# Shaping a nanobody against the aromatic face of CspA

The surface covered by this nanobody was an exposed sheet of aromatic side chains on cold shock protein CspA, rimmed by lysines and an aspartate. It offered flat rings to pack against in the middle and charged partners around the edge.

The target sequence was: MAHYTGTVKWFNNAKGYGFLGHDGGADVFVHYSSIQTEGYKTLKEGDEVTFDIIQGDKGPQADRVEMRHGKTPSSGRTLNSDGHSTELAG

The starting nanobody was: QVQLVESGGGVVQPGRSLRLSCAASGFTSSYVYGGWYRQAPGKQRELVASIFGFGGIINYADSVKGRFTISRDNSKNTMYLQMNSLKPEDTAVYYCARDDYDYSTSRPTDDYWGQGTQVTVSS

Backbone model:
Amino acid sequence: MAHYTGTVKWFNNAKGYGFLGHDGGADVFVHYSSIQTEGYKTLKEGDEVTFDIIQGDKGPQADRVEMRHGKTPSSGRTLNSDGHSTELAG
Amino acid sequence: QVQLVESGGGVVQPGRSLRLSCAASGFTSSYVYGGWYRQAPGKQRELVASIFGFGGIINYADSVKGRFTISRDNSKNTMYLQMNSLKPEDTAVYYCARDDYDYSTSRPTDDYWGQGTQVTVSS
């Protein structure tokens, strides 16, 4: 299953849809119901996102769309596992 | 150049059915979204139903769920609204609208609208 990183090309809040761009091909349709961000089920032009592409009856569309809010202030070398060291890339 | 032509409106008694059609011609861009809207006198235009060209996604206003069915025939470039169990509150001018997407510019085209067709449900 391919997982993509891209940007919102545009999004119409009233109609609940838009298009995502990515380096792997043509822009991909997104419906607001596929947005996983809590609190807001909308996107803005220029937002960075991750998503899957689902092949449906009428063509591909984005699914499991999540906002990439950029790096959090806590992206340092904090260990959050039960004793295993995990290096976080920043 | 581009044109949306609505048909199928009229005057009917409550409980009857009508089928609206929205035939599109002259479009060279990719269909993305089609919607039926309605506006009664003195009211704001409201979405009745919408259908996307992707994923089979269909939406209905709560007031028409179970009574209206939207569909699209891609080969005829025509969108339909089957309106069953019509009520006096369904009286309105019904408009079809269509959005396309231009992949080369990564921008939507202008909104396209039909002229409207009157539906009157007399009690």

All structures were computed, and each outcome came from comparing predicted interfaces rather than from measurement. Residues were numbered sequentially along each chain, without an antibody numbering scheme.

At the outset, the binder's CDR1 and CDR2 loops covered target Y17, F19, F29 and H31, while CDR3 reached toward target K9, W10, K15 and D27. Every mutation was made in the binder, on the best design so far, called the parent.

## 1. F52->T

Under F52->T, the predicted interface became far weaker. In the parent, this CDR2 phenylalanine lay against target Y17, F29 and H31, whereas the mutant could not be placed reliably on CspA. A short, polar threonine probably could not cover three rings, and the parent was kept.

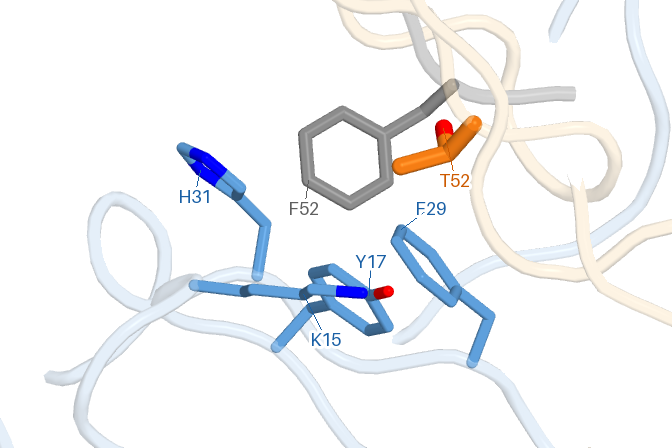
F52->T beside target K15, Y17, F29 and H31, with the old side chain gray, the new one orange and target residues blue. The close-ups each come from a single predicted structure, whose polar contacts are dashed; the discussion ignores those that don't recur across predictions.

## 2. F52->L

When F52->L was modeled, the complex was about as stable as before. Leucine still touched target Y17, F29 and H31, although binder V32 and I57 lost contact with target F29. This suggested that hydrophobic bulk mattered more here than an aromatic ring. The mutation was not carried forward.

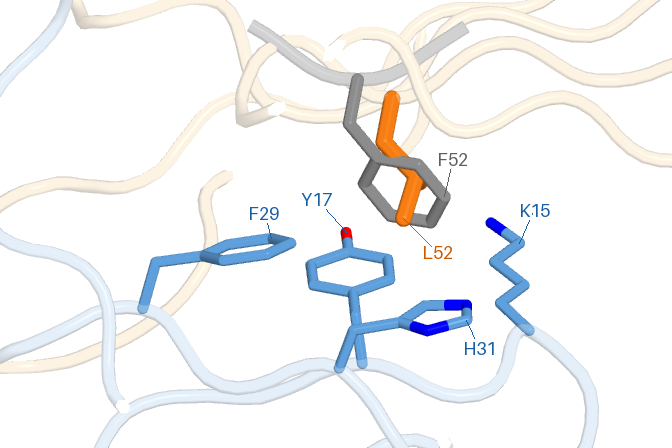
F52->L beside target K15, Y17, F29 and H31.

## 3. G56->R

The predicted effect of G56->R on binding was neutral. Neither the CDR2 glycine nor the arginine made a lasting contact with CspA, so the added positive charge apparently found no partner. The parent stayed.

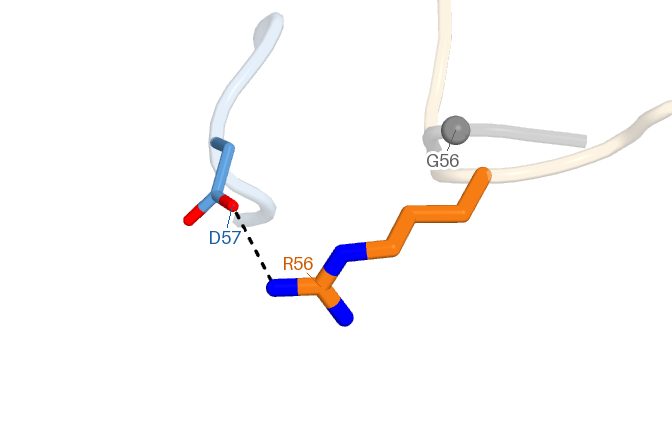
G56->R with target D57.

## 4. F52->S, G55->A, Y101->P, Y103->N

The mutant carrying F52->S, G55->A, Y101->P and Y103->N was predicted to have much lower affinity. In the parent, both CDR3 tyrosines rested on target F19 and D27, and the backbone of binder G55 hydrogen-bonded to target Q61. No dependable binding mode remained. Removing three rings at once plausibly stripped away too much packing, though no single mutation could be blamed.

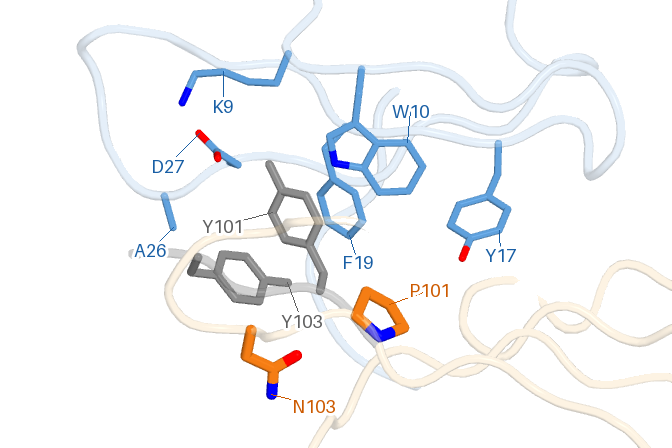
Y101->P and Y103->N with target K9, W10, Y17, F19 and D27.

## 5. G56->D

Under G56->D, the modeled interface became neither stronger nor weaker. Aspartate, like glycine, formed no persistent contact with CspA. With both charges tolerated and neither rewarded, this position seemed to lie outside the working interface, and glycine was retained.

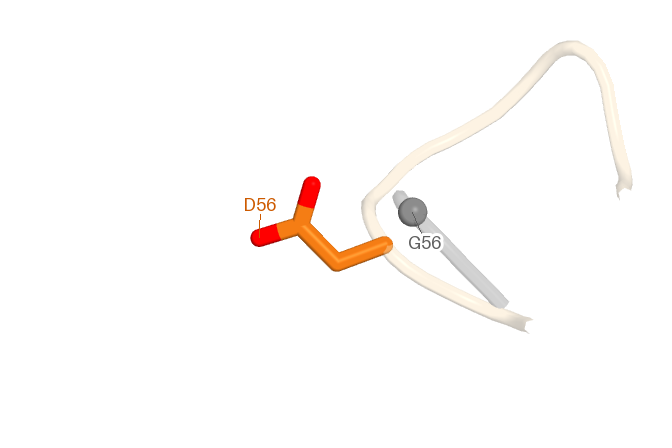
G56->D, with the old binder laid onto the new pose and no target residue near enough to draw.

## 6. Y103->P

When Y103->P was modeled, the complex was destabilized. The tyrosine had leaned on target F19 and D27, while proline held no regular contact. Binder S106 and R107 gained contacts with target W10, but binder D99 lost its salt bridge to target K15, and binder I57 left target F29. Proline's constrained backbone may have rearranged CDR3, spreading the cost beyond one side chain.

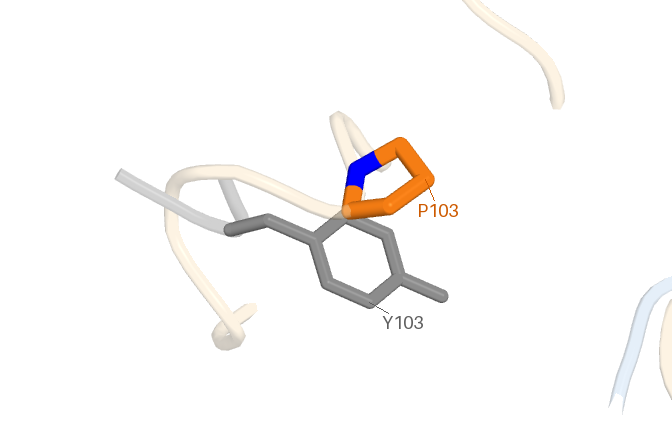
Y103->P, with the old binder laid onto the new pose and no target residue near enough to draw.

## 7. F52->V, D99->I, Y103->L, P108->M

The computed effect of F52->V, D99->I, Y103->L and P108->M on binding was strongly negative. The mutant had no convincing placement, leaving only the old contacts as clues. Binder D99 had formed a salt bridge with target K15 and a hydrogen bond with target Y17, neither of which an isoleucine side chain could supply. The other mutations reshaped packing against the target's rings, so hydrophobicity alone seemed insufficient.

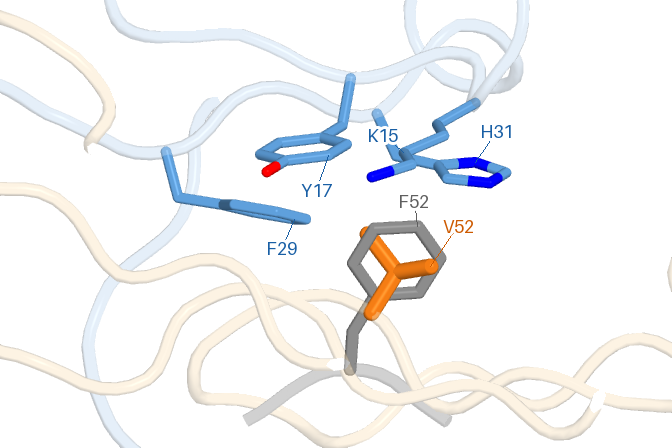
F52->V laid onto the parent's pose, with target K15, Y17, F29 and H31.

## 8. Y33->L, F52->Y, I57->G, P108->V

Together, Y33->L, F52->Y, I57->G and P108->V were predicted to lower affinity sharply. Binder Y33 had covered target K15 and Y17, binder I57 had met target F29 and H31, and binder P108 had rested on target W10. The mutant found no settled orientation. Shrinking binder positions 33 and 57 may have left gaps, but their effects could not be separated from the others.

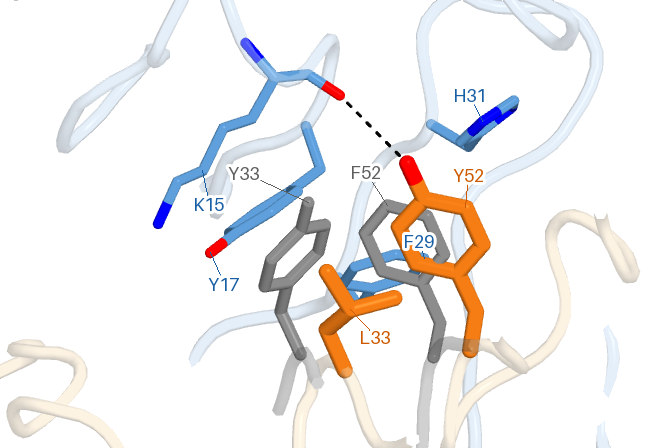
F52->Y and Y33->L with target K15, Y17, F29 and H31.

## 9. V32->W, F52->N, D99->Y, S106->N

Under V32->W, F52->N, D99->Y and S106->N, the predicted interface became much weaker, with no trustworthy arrangement of the two proteins. Binder V32 had nestled among target Y17, F19 and F29, where tryptophan may have been too large. The mutant also put a polar amide at binder position 52 and removed the acid that had paired with target K15.

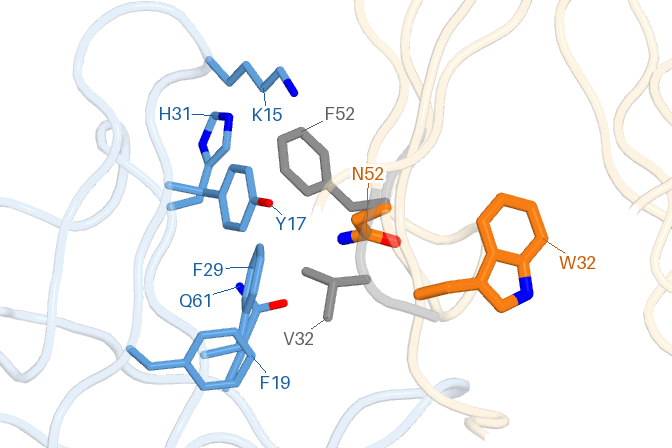
F52->N and V32->W laid onto the parent's pose, with target residues including Y17, F19, F29 and H31.

## 10. Y33->E, D99->E, Y103->N, S106->D

When Y33->E, D99->E, Y103->N and S106->D were modeled, the complex was severely destabilized, and its geometry became uncertain. Two packing tyrosines had given way to smaller polar side chains. Binder S106 had also hydrogen-bonded to target D27, which an aspartate might repel. Despite the target's lysines, extra negative charge did not rescue this combination.

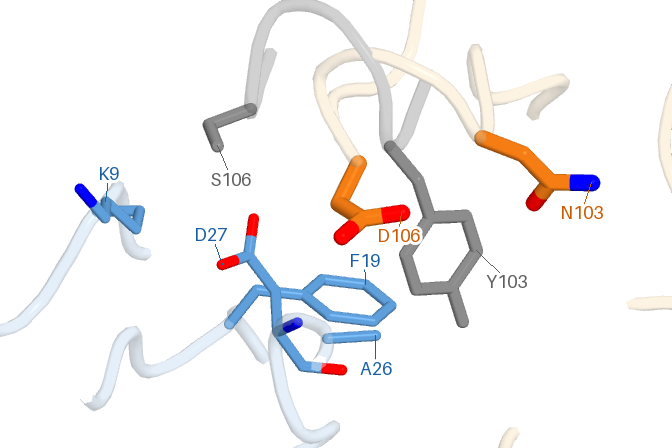
Y103->N and S106->D laid onto the parent's pose, with target K9, F19, A26 and D27.

## 11. V32->F, G55->K, I57->T, R107->Q

The predicted effect of V32->F, G55->K, I57->T and R107->Q on binding was heavily negative, and no clear binding mode emerged. Binder V32 and I57 had both touched target F29, binder G55 had bonded to target Q61, and binder R107 had paired with target E45. Crowding in the center or losing glycine's backbone freedom might have contributed, but the cause remained unresolved.

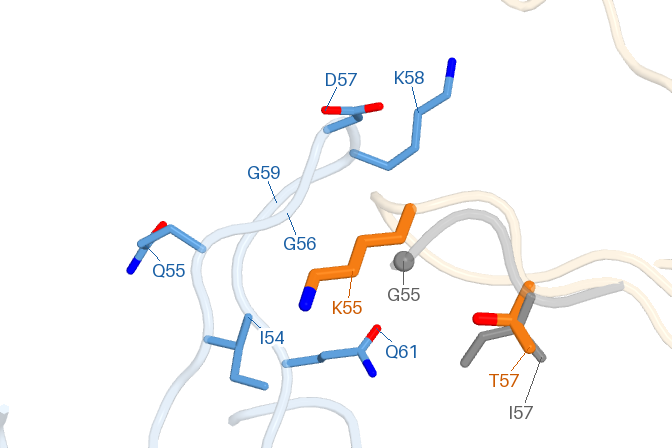
I57->T and G55->K laid onto the parent's pose, with target residues including D57, K58, G59 and Q61.

## 12. F54->V, Y101->V, R107->S, P108->V

The mutant with F54->V, Y101->V, R107->S and P108->V had lower predicted affinity. Binder position 54 kept target F29 but lost F19 and G59, while binder position 101 kept target F19 but lost W10 and D27. Serine gave up the salt bridge to target E45, and binder V108 touched target Y17 as well as W10.

The nanobody shifted, picking up contacts with target K15, Y32 and K58 but losing its hydrogen bond to target Q61. Those peripheral gains apparently could not replace the central packing. The starting design remained the parent.

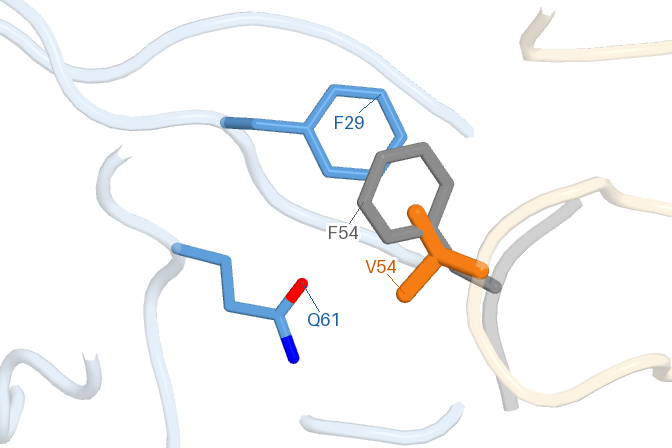
F54->V with target F29 and Q61, the old binder laid onto the new pose.

## 13. G53->S

Under G53->S, the predicted interface became stronger. Glycine and serine both merely grazed target K58, so the contacts did not explain the gain. Serine may have steadied the CDR2 backbone between binder F52 and F54. This mutant became the parent.

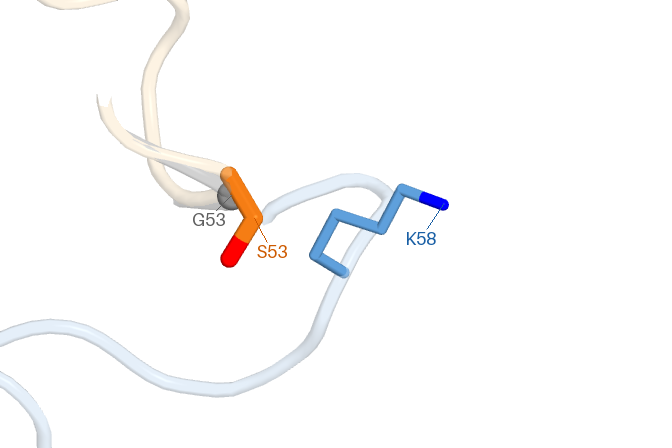
G53->S beside target K58.

## 14. S29->G, V32->I, Y103->E, R107->Y

When S29->G, V32->I, Y103->E and R107->Y were modeled, the complex was stabilized. Binder position 29 had no lasting contact either way, while isoleucine kept valine's contacts with target Y17, F19 and F29, perhaps filling the space more fully. Glutamate traded packing against target F19 and D27 for a salt bridge to target K58. The new tyrosine lay against target K9 and W10, replacing arginine's bonds to target E45 and the K9 backbone.

Elsewhere, binder N59 gained a hydrogen bond to target H31, and binder T105 a backbone bond to target K9. Binder Y101 exchanged target D27 for K58, and binder S106 left target K9. The set seemed to suit both the rings and the charged rim, although no mutation could be credited alone. All four joined G53->S in the new parent.

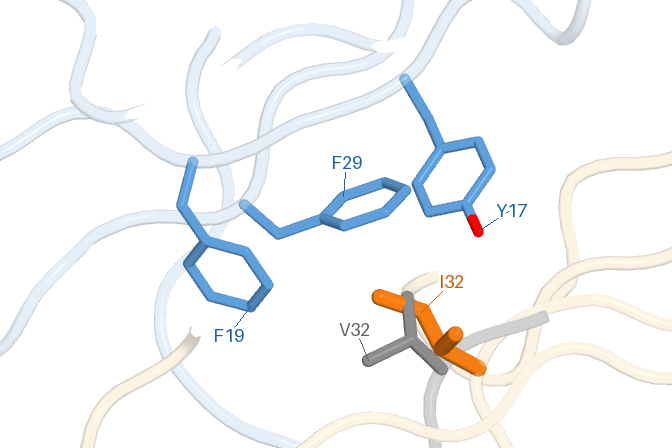
V32->I with target Y17, F19 and F29.

## 15. Y33->G, F52->L, T105->D, Y107->W

The computed effect of Y33->G, F52->L, T105->D and Y107->W on binding was sharply negative, and the mutant could not be positioned with confidence. Leucine at binder position 52 had been tolerated in the starting design, which cast suspicion on the other mutations. Glycine removed the ring that had covered target K15 and Y17, though the two CDR3 changes beside target K9 could also have hurt.

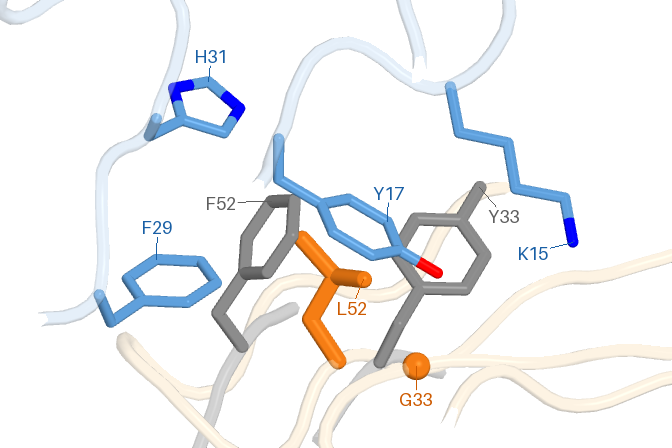
F52->L and Y33->G with target K15, Y17, F29 and H31.

## 16. E103->Y, S104->A, S106->G, P108->V

The combination of E103->Y, S104->A, S106->G and P108->V was predicted to lower affinity. Tyrosine regained target F19 and D27 at the price of the salt bridge to target K58. Binder S106 had touched target F19 and hydrogen-bonded to target W10 and D27, whereas glycine only brushed the surface. Binder position 104 stayed out of regular contact, and valine kept proline's contact with target W10.

Binder Y101 recovered target W10 and D27, but CDR2 lost its hydrogen bonds to target H31 and Q61. The lost polar links may have outweighed the gains, and the parent stood.

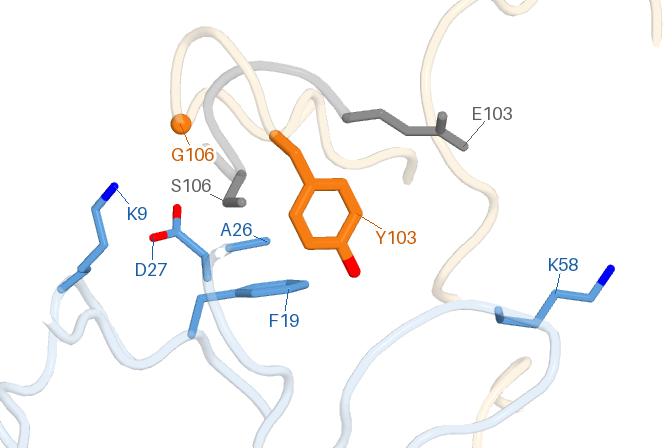
S106->G and E103->Y with target K9, F19, A26, D27 and K58.

## 17. Y33->L, F52->Y, S106->G, Y107->R

Under Y33->L, F52->Y, S106->G and Y107->R, the predicted interface became far weaker. Yet binder L33 still met target K15 and Y17, and binder Y52 kept the old packing while adding a hydrogen bond to the backbone of target K15. Glycine retained only the backbone bond to target W10, and arginine exchanged packing against target K9 for a salt bridge to target E45.

Binder D111 also gained a salt bridge to target K15, but binder N59 lost its bond to target H31, and binder D99 and Y101 lost packing against target K15 and K58, respectively. These mixed changes did not readily explain so large a decline, and the parent was kept.

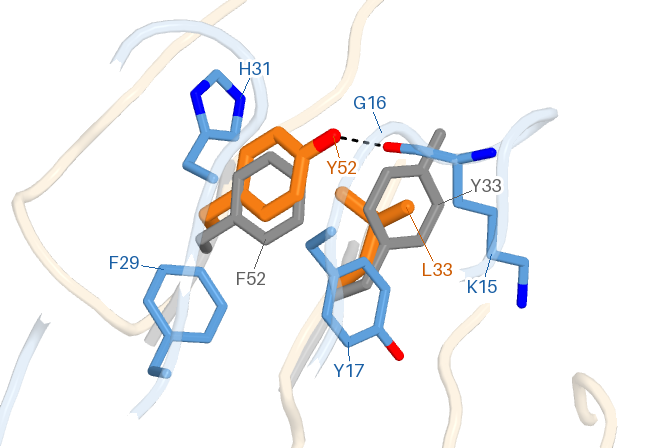
F52->Y and Y33->L with target K15, G16, Y17, F29 and H31.

## What the predictions favored

The best design was mutant 14, carrying S29->G, V32->I, G53->S, Y103->E and R107->Y. It was predicted to bind far better than the start, although confidence in its modeled interface was only moderate.

Its sequence was: QVQLVESGGGVVQPGRSLRLSCAASGFTGSYIYGGWYRQAPGKQRELVASIFSFGGIINYADSVKGRFTISRDNSKNTMYLQMNSLKPEDTAVYYCARDDYDESTSYPTDDYWGQGTQVTVSS

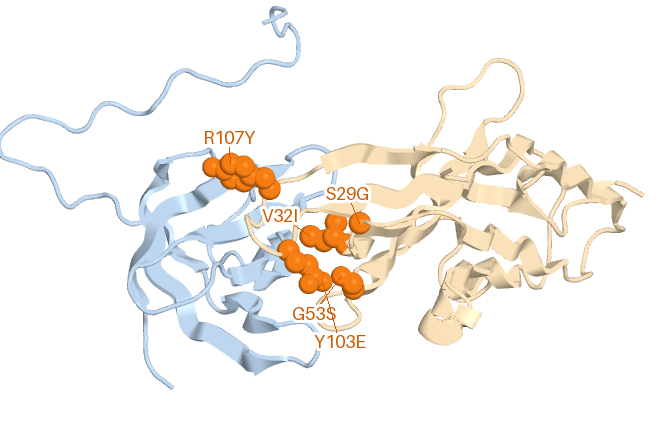
The whole final complex, with the target pale blue, the binder pale orange and side chains that differ from the start as orange spheres.

The predictions favored a hydrophobic center, with binder I32, F52, F54 and I57 spread over target Y17, F19, F29 and H31. Binder position 52 appeared to need a sizable nonpolar side chain, and serine was preferred to glycine next door at 53. Binder Y33, Y101 and Y107 each touched both a target ring and a target lysine, while binder P108 rested on target W10.

Around that center, the favored design placed acids at binder positions 99 and 103 opposite target K15 and K58, with hydrogen bonds from binder G55, N59, T105 and S106. Most of these preferences rested on contacts and combined mutations, so they remained tentative.

Charge without a partner, as at binder position 56, brought no predicted benefit. The predictions argued against a small polar residue at binder position 52, proline at 103, and combinations that stripped away packing rings or removed the acid facing target K15.